Biochemist: The target is the PpiC domain of the foldase PrsA from Clostridium botulinum: PNTMNVSHILVKTEDEAKKVKKRLDAKEDFAKVAKEVSQDGSKDKGGLLGDISYSDSNLDPTFLKAAIALKEGAISNPVHTQFGYHIIKINS

The starting antibody Fv, with each chain numbered sequentially, is: VH: QVQLVQSGAEVKKPGASVKVSCKAFGYTFTDYIIHWVRQAPGQGLEWVGWIIHDDDFTRYAQKFQGRVTMTRDTSISTAYMELSRLRSDDTAVYYCARHNYLTITGLDSWGQGTMVTVSS VL: DIQMTQSPSSVSASVGDRVTIACQASQYISNYLNWYQQRPGKAPQLLIYKASSLQSGVPSRFSGSGSGTDFTLTINSLQPEDFATYYCQQDENSPWTFGGGTKLEIK

This is the structural model for those sequences.
Amino acid sequence: PNTMNVSHILVKTEDEAKKVKKRLDAKEDFAKVAKEVSQDGSKDKGGLLGDISYSDSNLDPTFLKAAIALKEGAISNPVHTQFGYHIIKINS
Amino acid sequence: QVQLVQSGAEVKKPGASVKVSCKAFGYTFTDYIIHWVRQAPGQGLEWVGWIIHDDDFTRYAQKFQGRVTMTRDTSISTAYMELSRLRSDDTAVYYCARHNYLTITGLDSWGQGTMVTVSS
Amino acid sequence: DIQMTQSPSSVSASVGDRVTIACQASQYISNYLNWYQQRPGKAPQLLIYKASSLQSGVPSRFSGSGSGTDFTLTINSLQPEDFATYYCQQDENSPWTFGGGTKLEIK
């Protein structure tokens, strides 16, 4: 397939992102954590961004590079973009 | 329809502060970043900074750091830019504009602009 | 900071002409380049994003091309309403920066 289904959590600082990663590594529900802490509009959808094209994406280049590097089901370490720190999950 | 409506023109003396408002209509305010861009008379566009959701998470251009404060009140869908210690070269039209963050698709809606004149 | 250089600073053209405007970034920005039109006394309006994607409602006579550091806005068959100032702007990284503008005047 030429798309991936992506979720993320956006926070202000690296320390906040590390705390999010620890909660997710401890198997807390990604959508619940996103609704609690994420700073962007996807929070109300549990962090869901939807299907993202590998080749025709409008996403931030640092975000896209990190997302492409993840395997299905994987959750990234903190990713720093111009908008803050992201924790990225590849749903499928 | 999407609309950003800004407060009226201001005339200020050097050393004063100005606070410009930008009220959003026709979309979910919290889905978008608000940017501020200024334009001195006869000059080009200059990015001032942006403010993102919830904690007034902000980023400012270096030349404005320490003099600009961007805030917002989500209950009335309004963003604000305050510029302090004004000087004559701050005379400009100040625009607010939005973009859907993460999707790097430019500033797709702009306010009408607020003229700020700094003169003695 | 990523500096954006536009050329020419102004151009005179007639209705029906084809006009090209160049924009160069001081470093690689992939395709994170937008074009805006500003009519006298009005706010800028987004024309093109991601170097070549037309914003909704923008006539097809406008097109954008380029990637990396060199970008071009092309207006085919210039119309009276196209006489305005055009700005490029990068959004690859903060601070977002604009080119100096190109004023398109009627000949």

Structural biologist: All structures and substitution effects here are inferred from computational predictions, not measured.

Biochemist: Heavy Phe57 rests against target Lys12, Phe83 and Gly84. True or false: arginine in its place changes binding very little.

Structural biologist: False; predicted binding deteriorates sharply, and the mutant has no reliable pose. A positive charge may be unwelcome beside target Lys12.

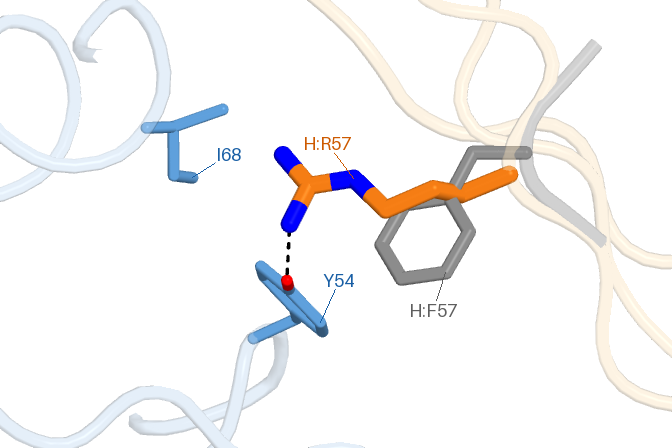
Arginine (orange) in place of heavy Phe57 (gray), with the old binder overlaid on the new pose and target Tyr54 and Ile68 in blue. Only one of the repeated predictions is pictured each time, with dashes for its possible hydrogen bonds; the description keeps to bonds found in a majority of the models.

Biochemist: Heavy Asp54 only grazes target Gln39. How would binding shift with glycine in its place?

Structural biologist: It would probably strengthen. Glycine makes no lasting contact, but heavy Phe57 now reaches target Leu10 and Gln39, and the heavy Asp56 backbone hydrogen-bonds to target Lys12. Flexibility may help this loop, CDR-H2, settle. This mutant becomes the parent sequence, our basis for comparison.

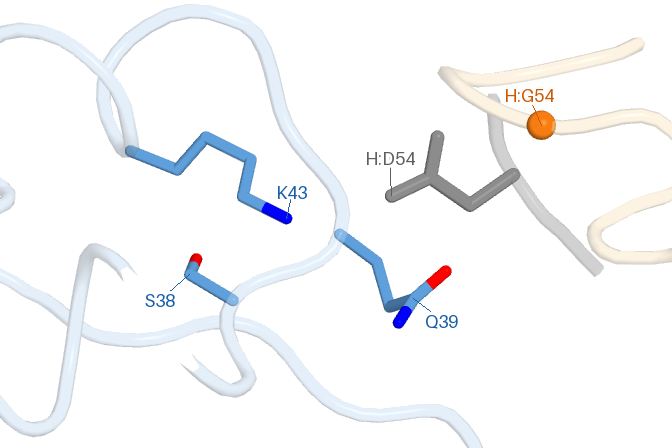
Glycine in place of heavy Asp54, with target Ser38, Gln39 and Lys43.

Biochemist: Light Tyr49, in the framework, brushes target Asn58. With histidine there, would the antibody lose grip?

Structural biologist: No, its predicted grip stays the same. Histidine touches that residue just as lightly, suggesting a peripheral position. The parent sequence stands.

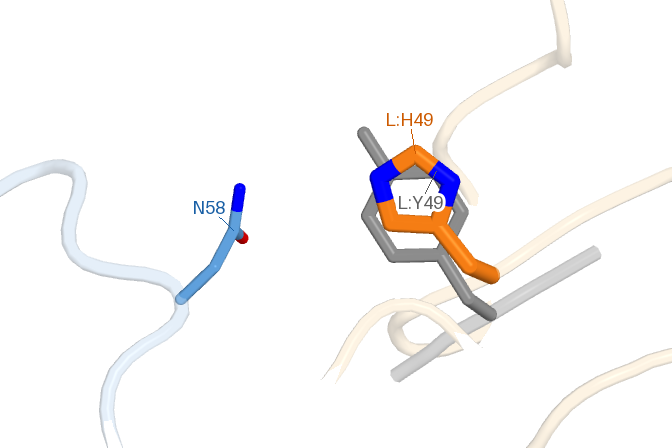
Histidine in place of light Tyr49, with target Asn58.

Biochemist: Light Asn93 scarcely reaches target Gln82. Should I prioritize serine in its place?

Structural biologist: No particular reason; predicted binding is unchanged. Serine's contact is equally faint, and asparagine stays.

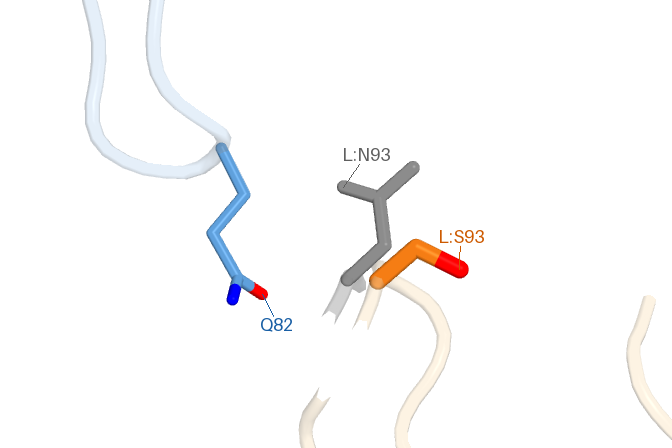
Serine in place of light Asn93, with target Gln82.

Biochemist: Heavy Ile33, in CDR-H1, lies against target Phe83. Does asparagine in its place leave binding intact?

Structural biologist: No, it impairs predicted binding. Asparagine hardly meets the ring, and a polar amide is probably a poor substitute for that hydrophobic contact.

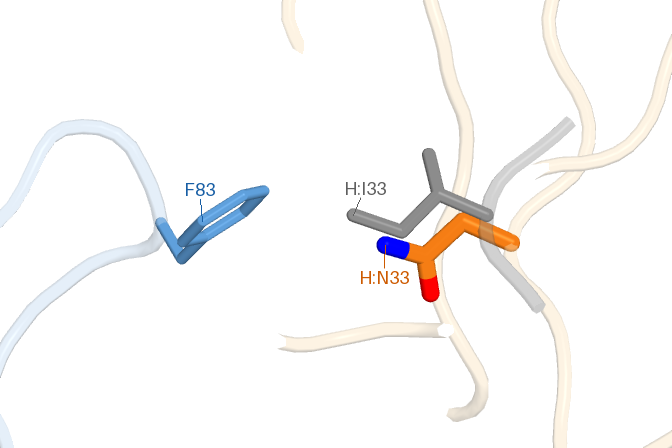
Asparagine in place of heavy Ile33, with target Phe83.

Biochemist: Light Ser94 hydrogen-bonds to target Gln82 through both backbone and side chain. Would tyrosine there compromise the hold?

Structural biologist: Unlikely; the modelled hold stays the same. Tyrosine leans on that glutamine and bonds to its backbone, apparently an even trade. Serine stays.

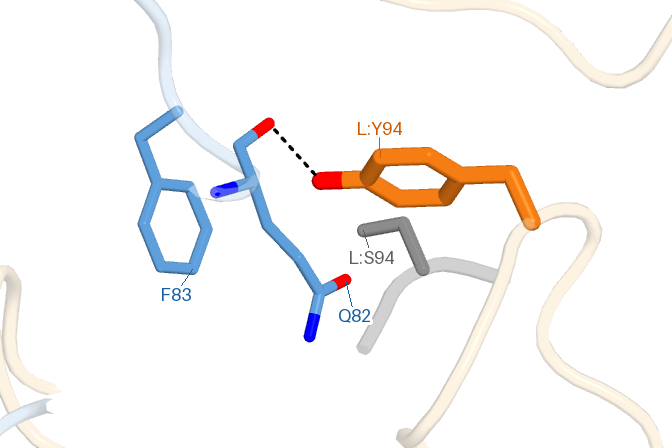
Tyrosine in place of light Ser94, with target Gln82 and Phe83.

Biochemist: Heavy Phe57 now contacts target Leu10, Lys12 and Gln39. True or false: asparagine in its place changes binding very little.

Structural biologist: True, as predicted here. Asparagine loses target Leu10 but keeps the other two, and a new salt bridge from heavy Asp56 to target Lys12 may compensate. The parent sequence keeps phenylalanine.

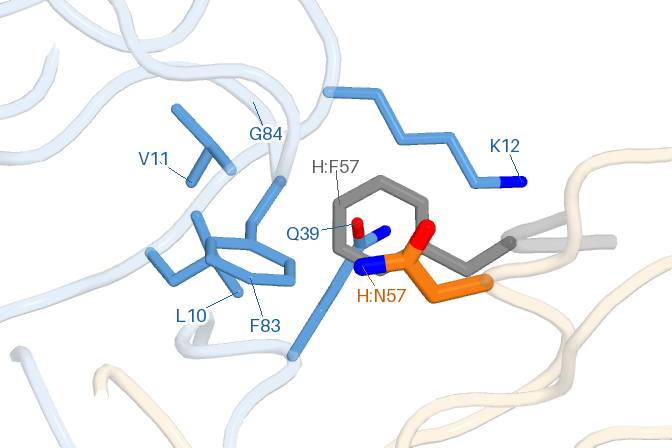
Asparagine in place of heavy Phe57, with target Leu10, Val11, Lys12, Gln39, Phe83 and Gly84.

Biochemist: Heavy Thr30 skims target Gly41. How would binding shift with tyrosine there?

Structural biologist: It is not expected to shift. Tyrosine lies against target Gly41 and Lys45, but heavy Tyr101 loses its hydrogen bond to target Asp40, so gains and losses may cancel. Threonine stays.

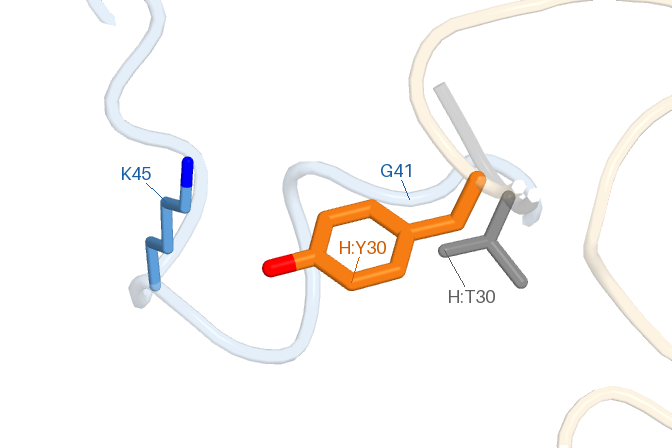
Tyrosine in place of heavy Thr30, with target Gly41 and Lys45.

Biochemist: With leucine in place of light Asn93, which just brushes target Gln82, would the antibody lose grip?

Structural biologist: Probably, though the predicted loosening is uncertain. Leucine makes the same marginal contact, which explains little. Heavy Ile104 loses target Phe83, but that also happens in mutants that fare no worse than the parent sequence.

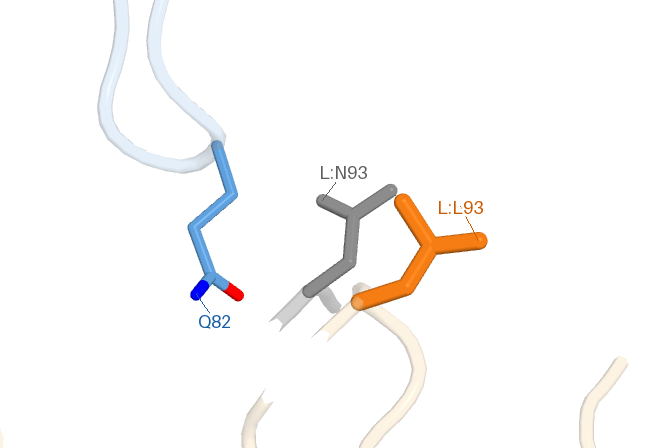
Leucine in place of light Asn93, with target Gln82.

Biochemist: Heavy His53 rests on target Gln39, and the light Asp91 backbone bonds to target Gln82. Should I prioritize proline in place of that histidine together with asparagine in place of that aspartate?

Structural biologist: Yes; predicted binding rises. Proline has no steady contact, and light Asn91 keeps the backbone bond. Heavy Asp55 gains a backbone bond to target Gln39 and a salt bridge to target Lys43. Proline may reshape CDR-H2, or removing the light-chain charge may help; their effects cannot be separated. Both join the parent sequence.

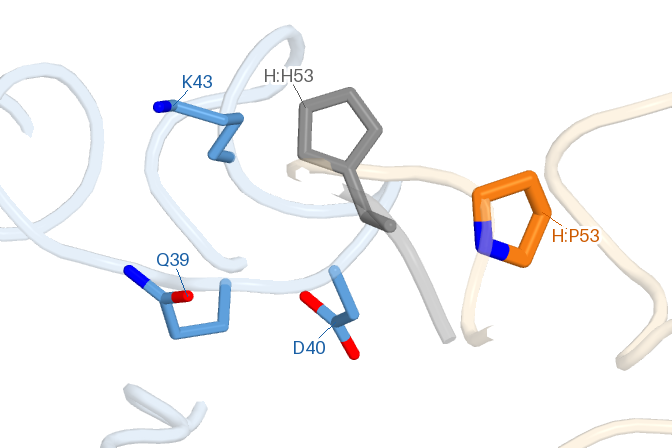
Proline in place of heavy His53, with target Gln39, Asp40 and Lys43.

Biochemist: The light Glu92 backbone hydrogen-bonds to target Gln82. Does tyrosine there leave binding intact?

Structural biologist: Yes, essentially untouched in the prediction. Tyrosine only grazes the glutamine, so that bond seems dispensable. Glutamate stays.

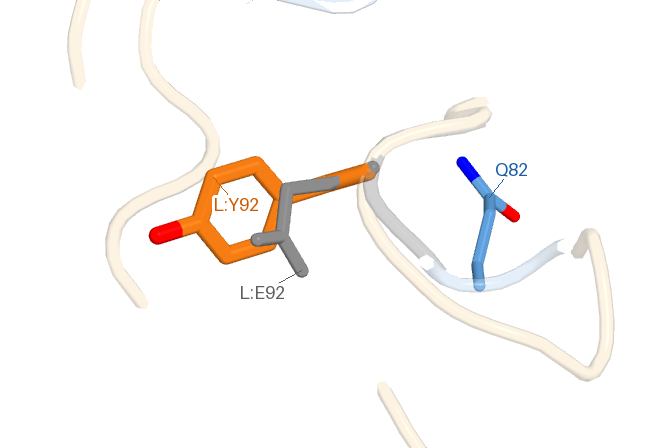
Tyrosine in place of light Glu92, with target Gln82.

Biochemist: Would valine in place of heavy Ile33, against target Phe83, compromise the hold?

Structural biologist: Yes, the modelled hold weakens. Valine still meets the ring, but heavy Asp55 loses both its new bonds and heavy Phe57 loses target Leu10. The smaller side chain may alter how neighbouring CDR-H2 sits.

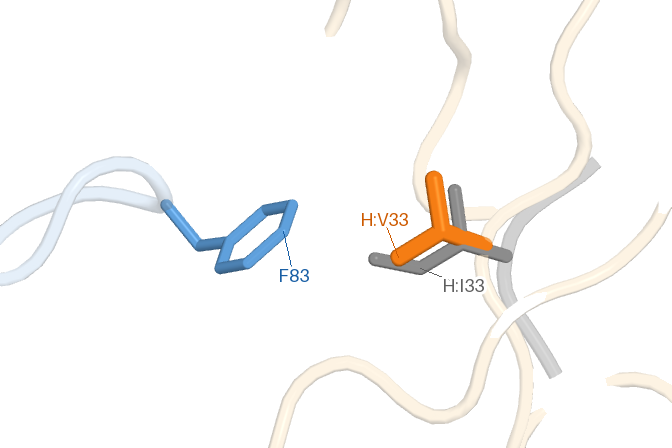
Valine in place of heavy Ile33, with target Phe83.

Biochemist: Now combine valine in place of heavy Ile33, on target Phe83, with tyrosine in place of light Glu92, bonded to target Gln82. True or false: binding differs very little from the parent sequence.

Structural biologist: True, according to the prediction. Both contacts persist, and heavy Thr30 gains a backbone bond to target Gly41. Tyrosine appears to offset valine's cost, though how is unclear. Neither is carried forward.

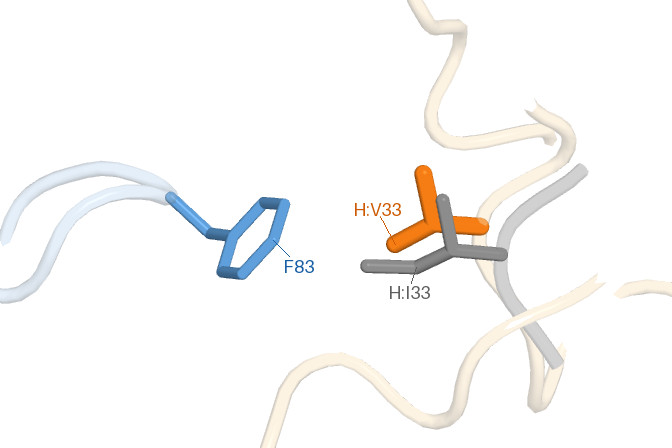
Valine in place of heavy Ile33 in the double mutant, with target Phe83.

Biochemist: Heavy Thr103, in CDR-H3, sits against target Asn58. How would binding shift with valine there?

Structural biologist: No shift is predicted. Similarly shaped valine keeps the contact, suggesting the hydroxyl matters little. Threonine stays.

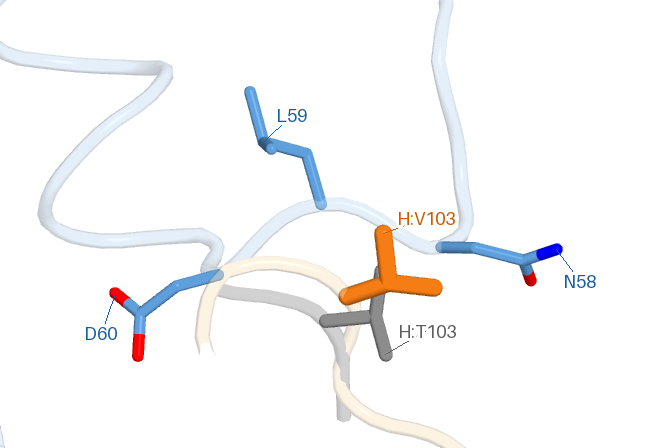
Valine in place of heavy Thr103, with target Asn58, Leu59 and Asp60.

Biochemist: Heavy Gly54 skims target Gln39, Asp40 and Gly41, while heavy Phe57 contacts target Leu10, Lys12, Gln39, Phe83 and Gly84. With alanine and asparagine in their respective places, would the antibody lose grip?

Structural biologist: Yes, its predicted grip loosens. Alanine meets target Asp40, while asparagine offers only a hydrogen bond to target Gln39. Heavy Arg59 also approaches the like-charged target Lys12. Lost packing, repulsion or a stiffer loop could contribute, but asparagine alone is tolerated in an earlier parent sequence, so neither substitution can be singled out.

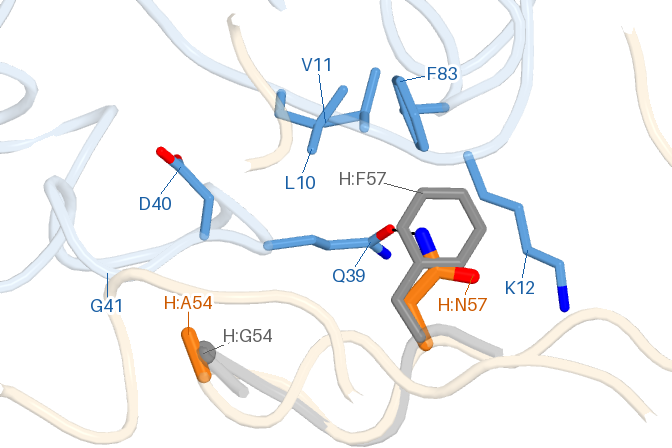
Alanine in place of heavy Gly54 and asparagine in place of heavy Phe57, with target Leu10, Lys12, Gln39, Asp40 and Phe83.

Biochemist: Should I prioritize tryptophan in place of light Asn93, at the fringe of target Gln82?

Structural biologist: No particular reason; computed binding is unchanged. Tryptophan spreads over target His80, Thr81 and Gln82, but covering this edge apparently adds little. Asparagine stays.

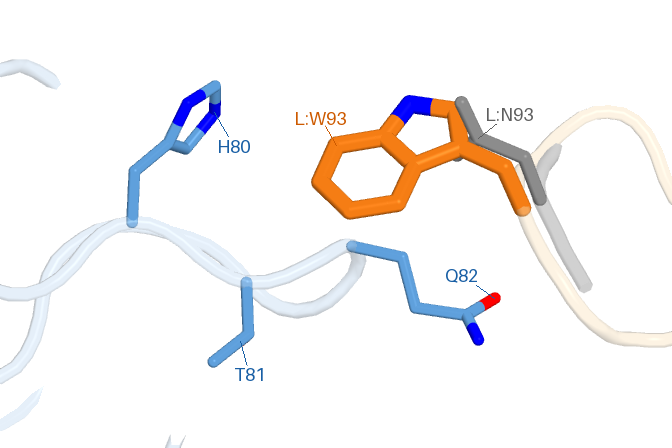
Tryptophan in place of light Asn93, with target His80, Thr81 and Gln82.

Biochemist: Heavy Asp55 has a backbone bond to target Gln39 and a salt bridge to target Lys43. Does glycine in its place leave binding intact?

Structural biologist: Yes, and predicted binding improves greatly. Glycine gives up both bonds and merely brushes target Gln39, while heavy Leu102 gains contact with target Phe83. The contacts hardly explain so large a gain; glycine may relieve loop strain or remove an unfavorable charge near target Asp40. It joins the parent sequence.

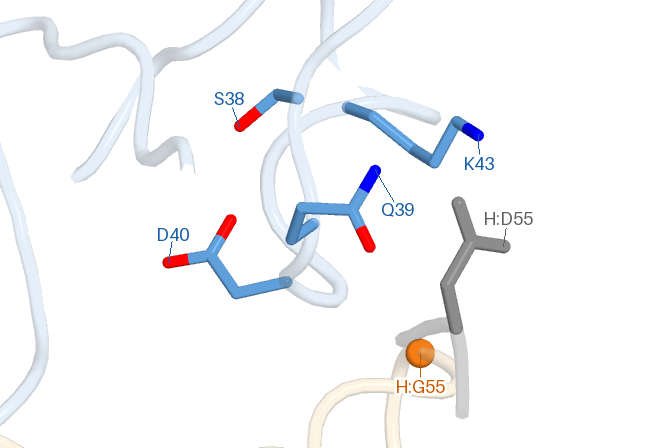
Glycine in place of heavy Asp55, with target Ser38, Gln39, Asp40 and Lys43.

Biochemist: Which design comes out best overall?

Structural biologist: The one with heavy Pro53, Gly54 and Gly55 plus light Asn91, predicted to bind far better than the start, with a confidently modelled interface: VH: QVQLVQSGAEVKKPGASVKVSCKAFGYTFTDYIIHWVRQAPGQGLEWVGWIIPGGDFTRYAQKFQGRVTMTRDTSISTAYMELSRLRSDDTAVYYCARHNYLTITGLDSWGQGTMVTVSS VL: DIQMTQSPSSVSASVGDRVTIACQASQYISNYLNWYQQRPGKAPQLLIYKASSLQSGVPSRFSGSGSGTDFTLTINSLQPEDFATYYCQQNENSPWTFGGGTKLEIK

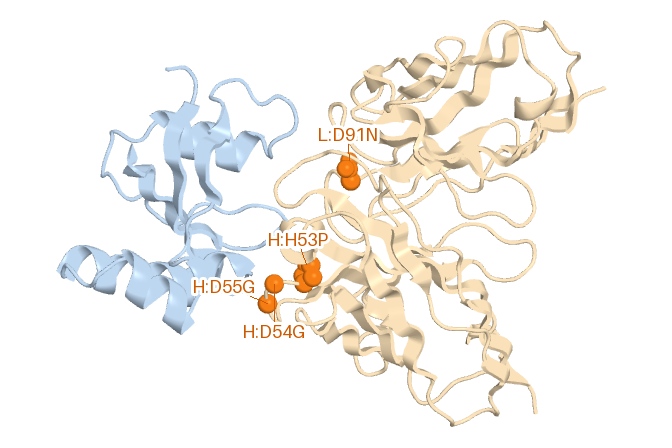
The final complex, with the target pale blue, the antibody pale orange and side chains that differ from the start as orange spheres.

Biochemist: So what does this target want from a binder?

Structural biologist: The predictions favor hydrophobic and aromatic side chains around target Phe83, supplied by heavy Ile33, Trp50, Phe57, His99, Tyr101 and Leu102. Hydrogen bonds surround that core. Heavy Tyr101 bonds to target Asp40, the CDR-H3 backbone to target Asn58 and Asp60, light Lys50 to target Ser57 and Asn58, and light Trp96 and the light Asn91 backbone to target Gln82.

Facing target Gln39 and Asp40, they favor glycine over aspartate at heavy positions 54 and 55, even at the cost of a salt bridge. Heavy Pro53 and light Asn91 are supported only as a pair.

They argue against arginine at heavy 57, against alanine at heavy 54 combined with asparagine at heavy 57, and probably against leucine at light 93. Heavy 33 does best as isoleucine, with valine breaking even only alongside light Tyr92. Larger aromatics at the rim, at heavy 30 or light 93 and 94, add contact without improving predicted binding.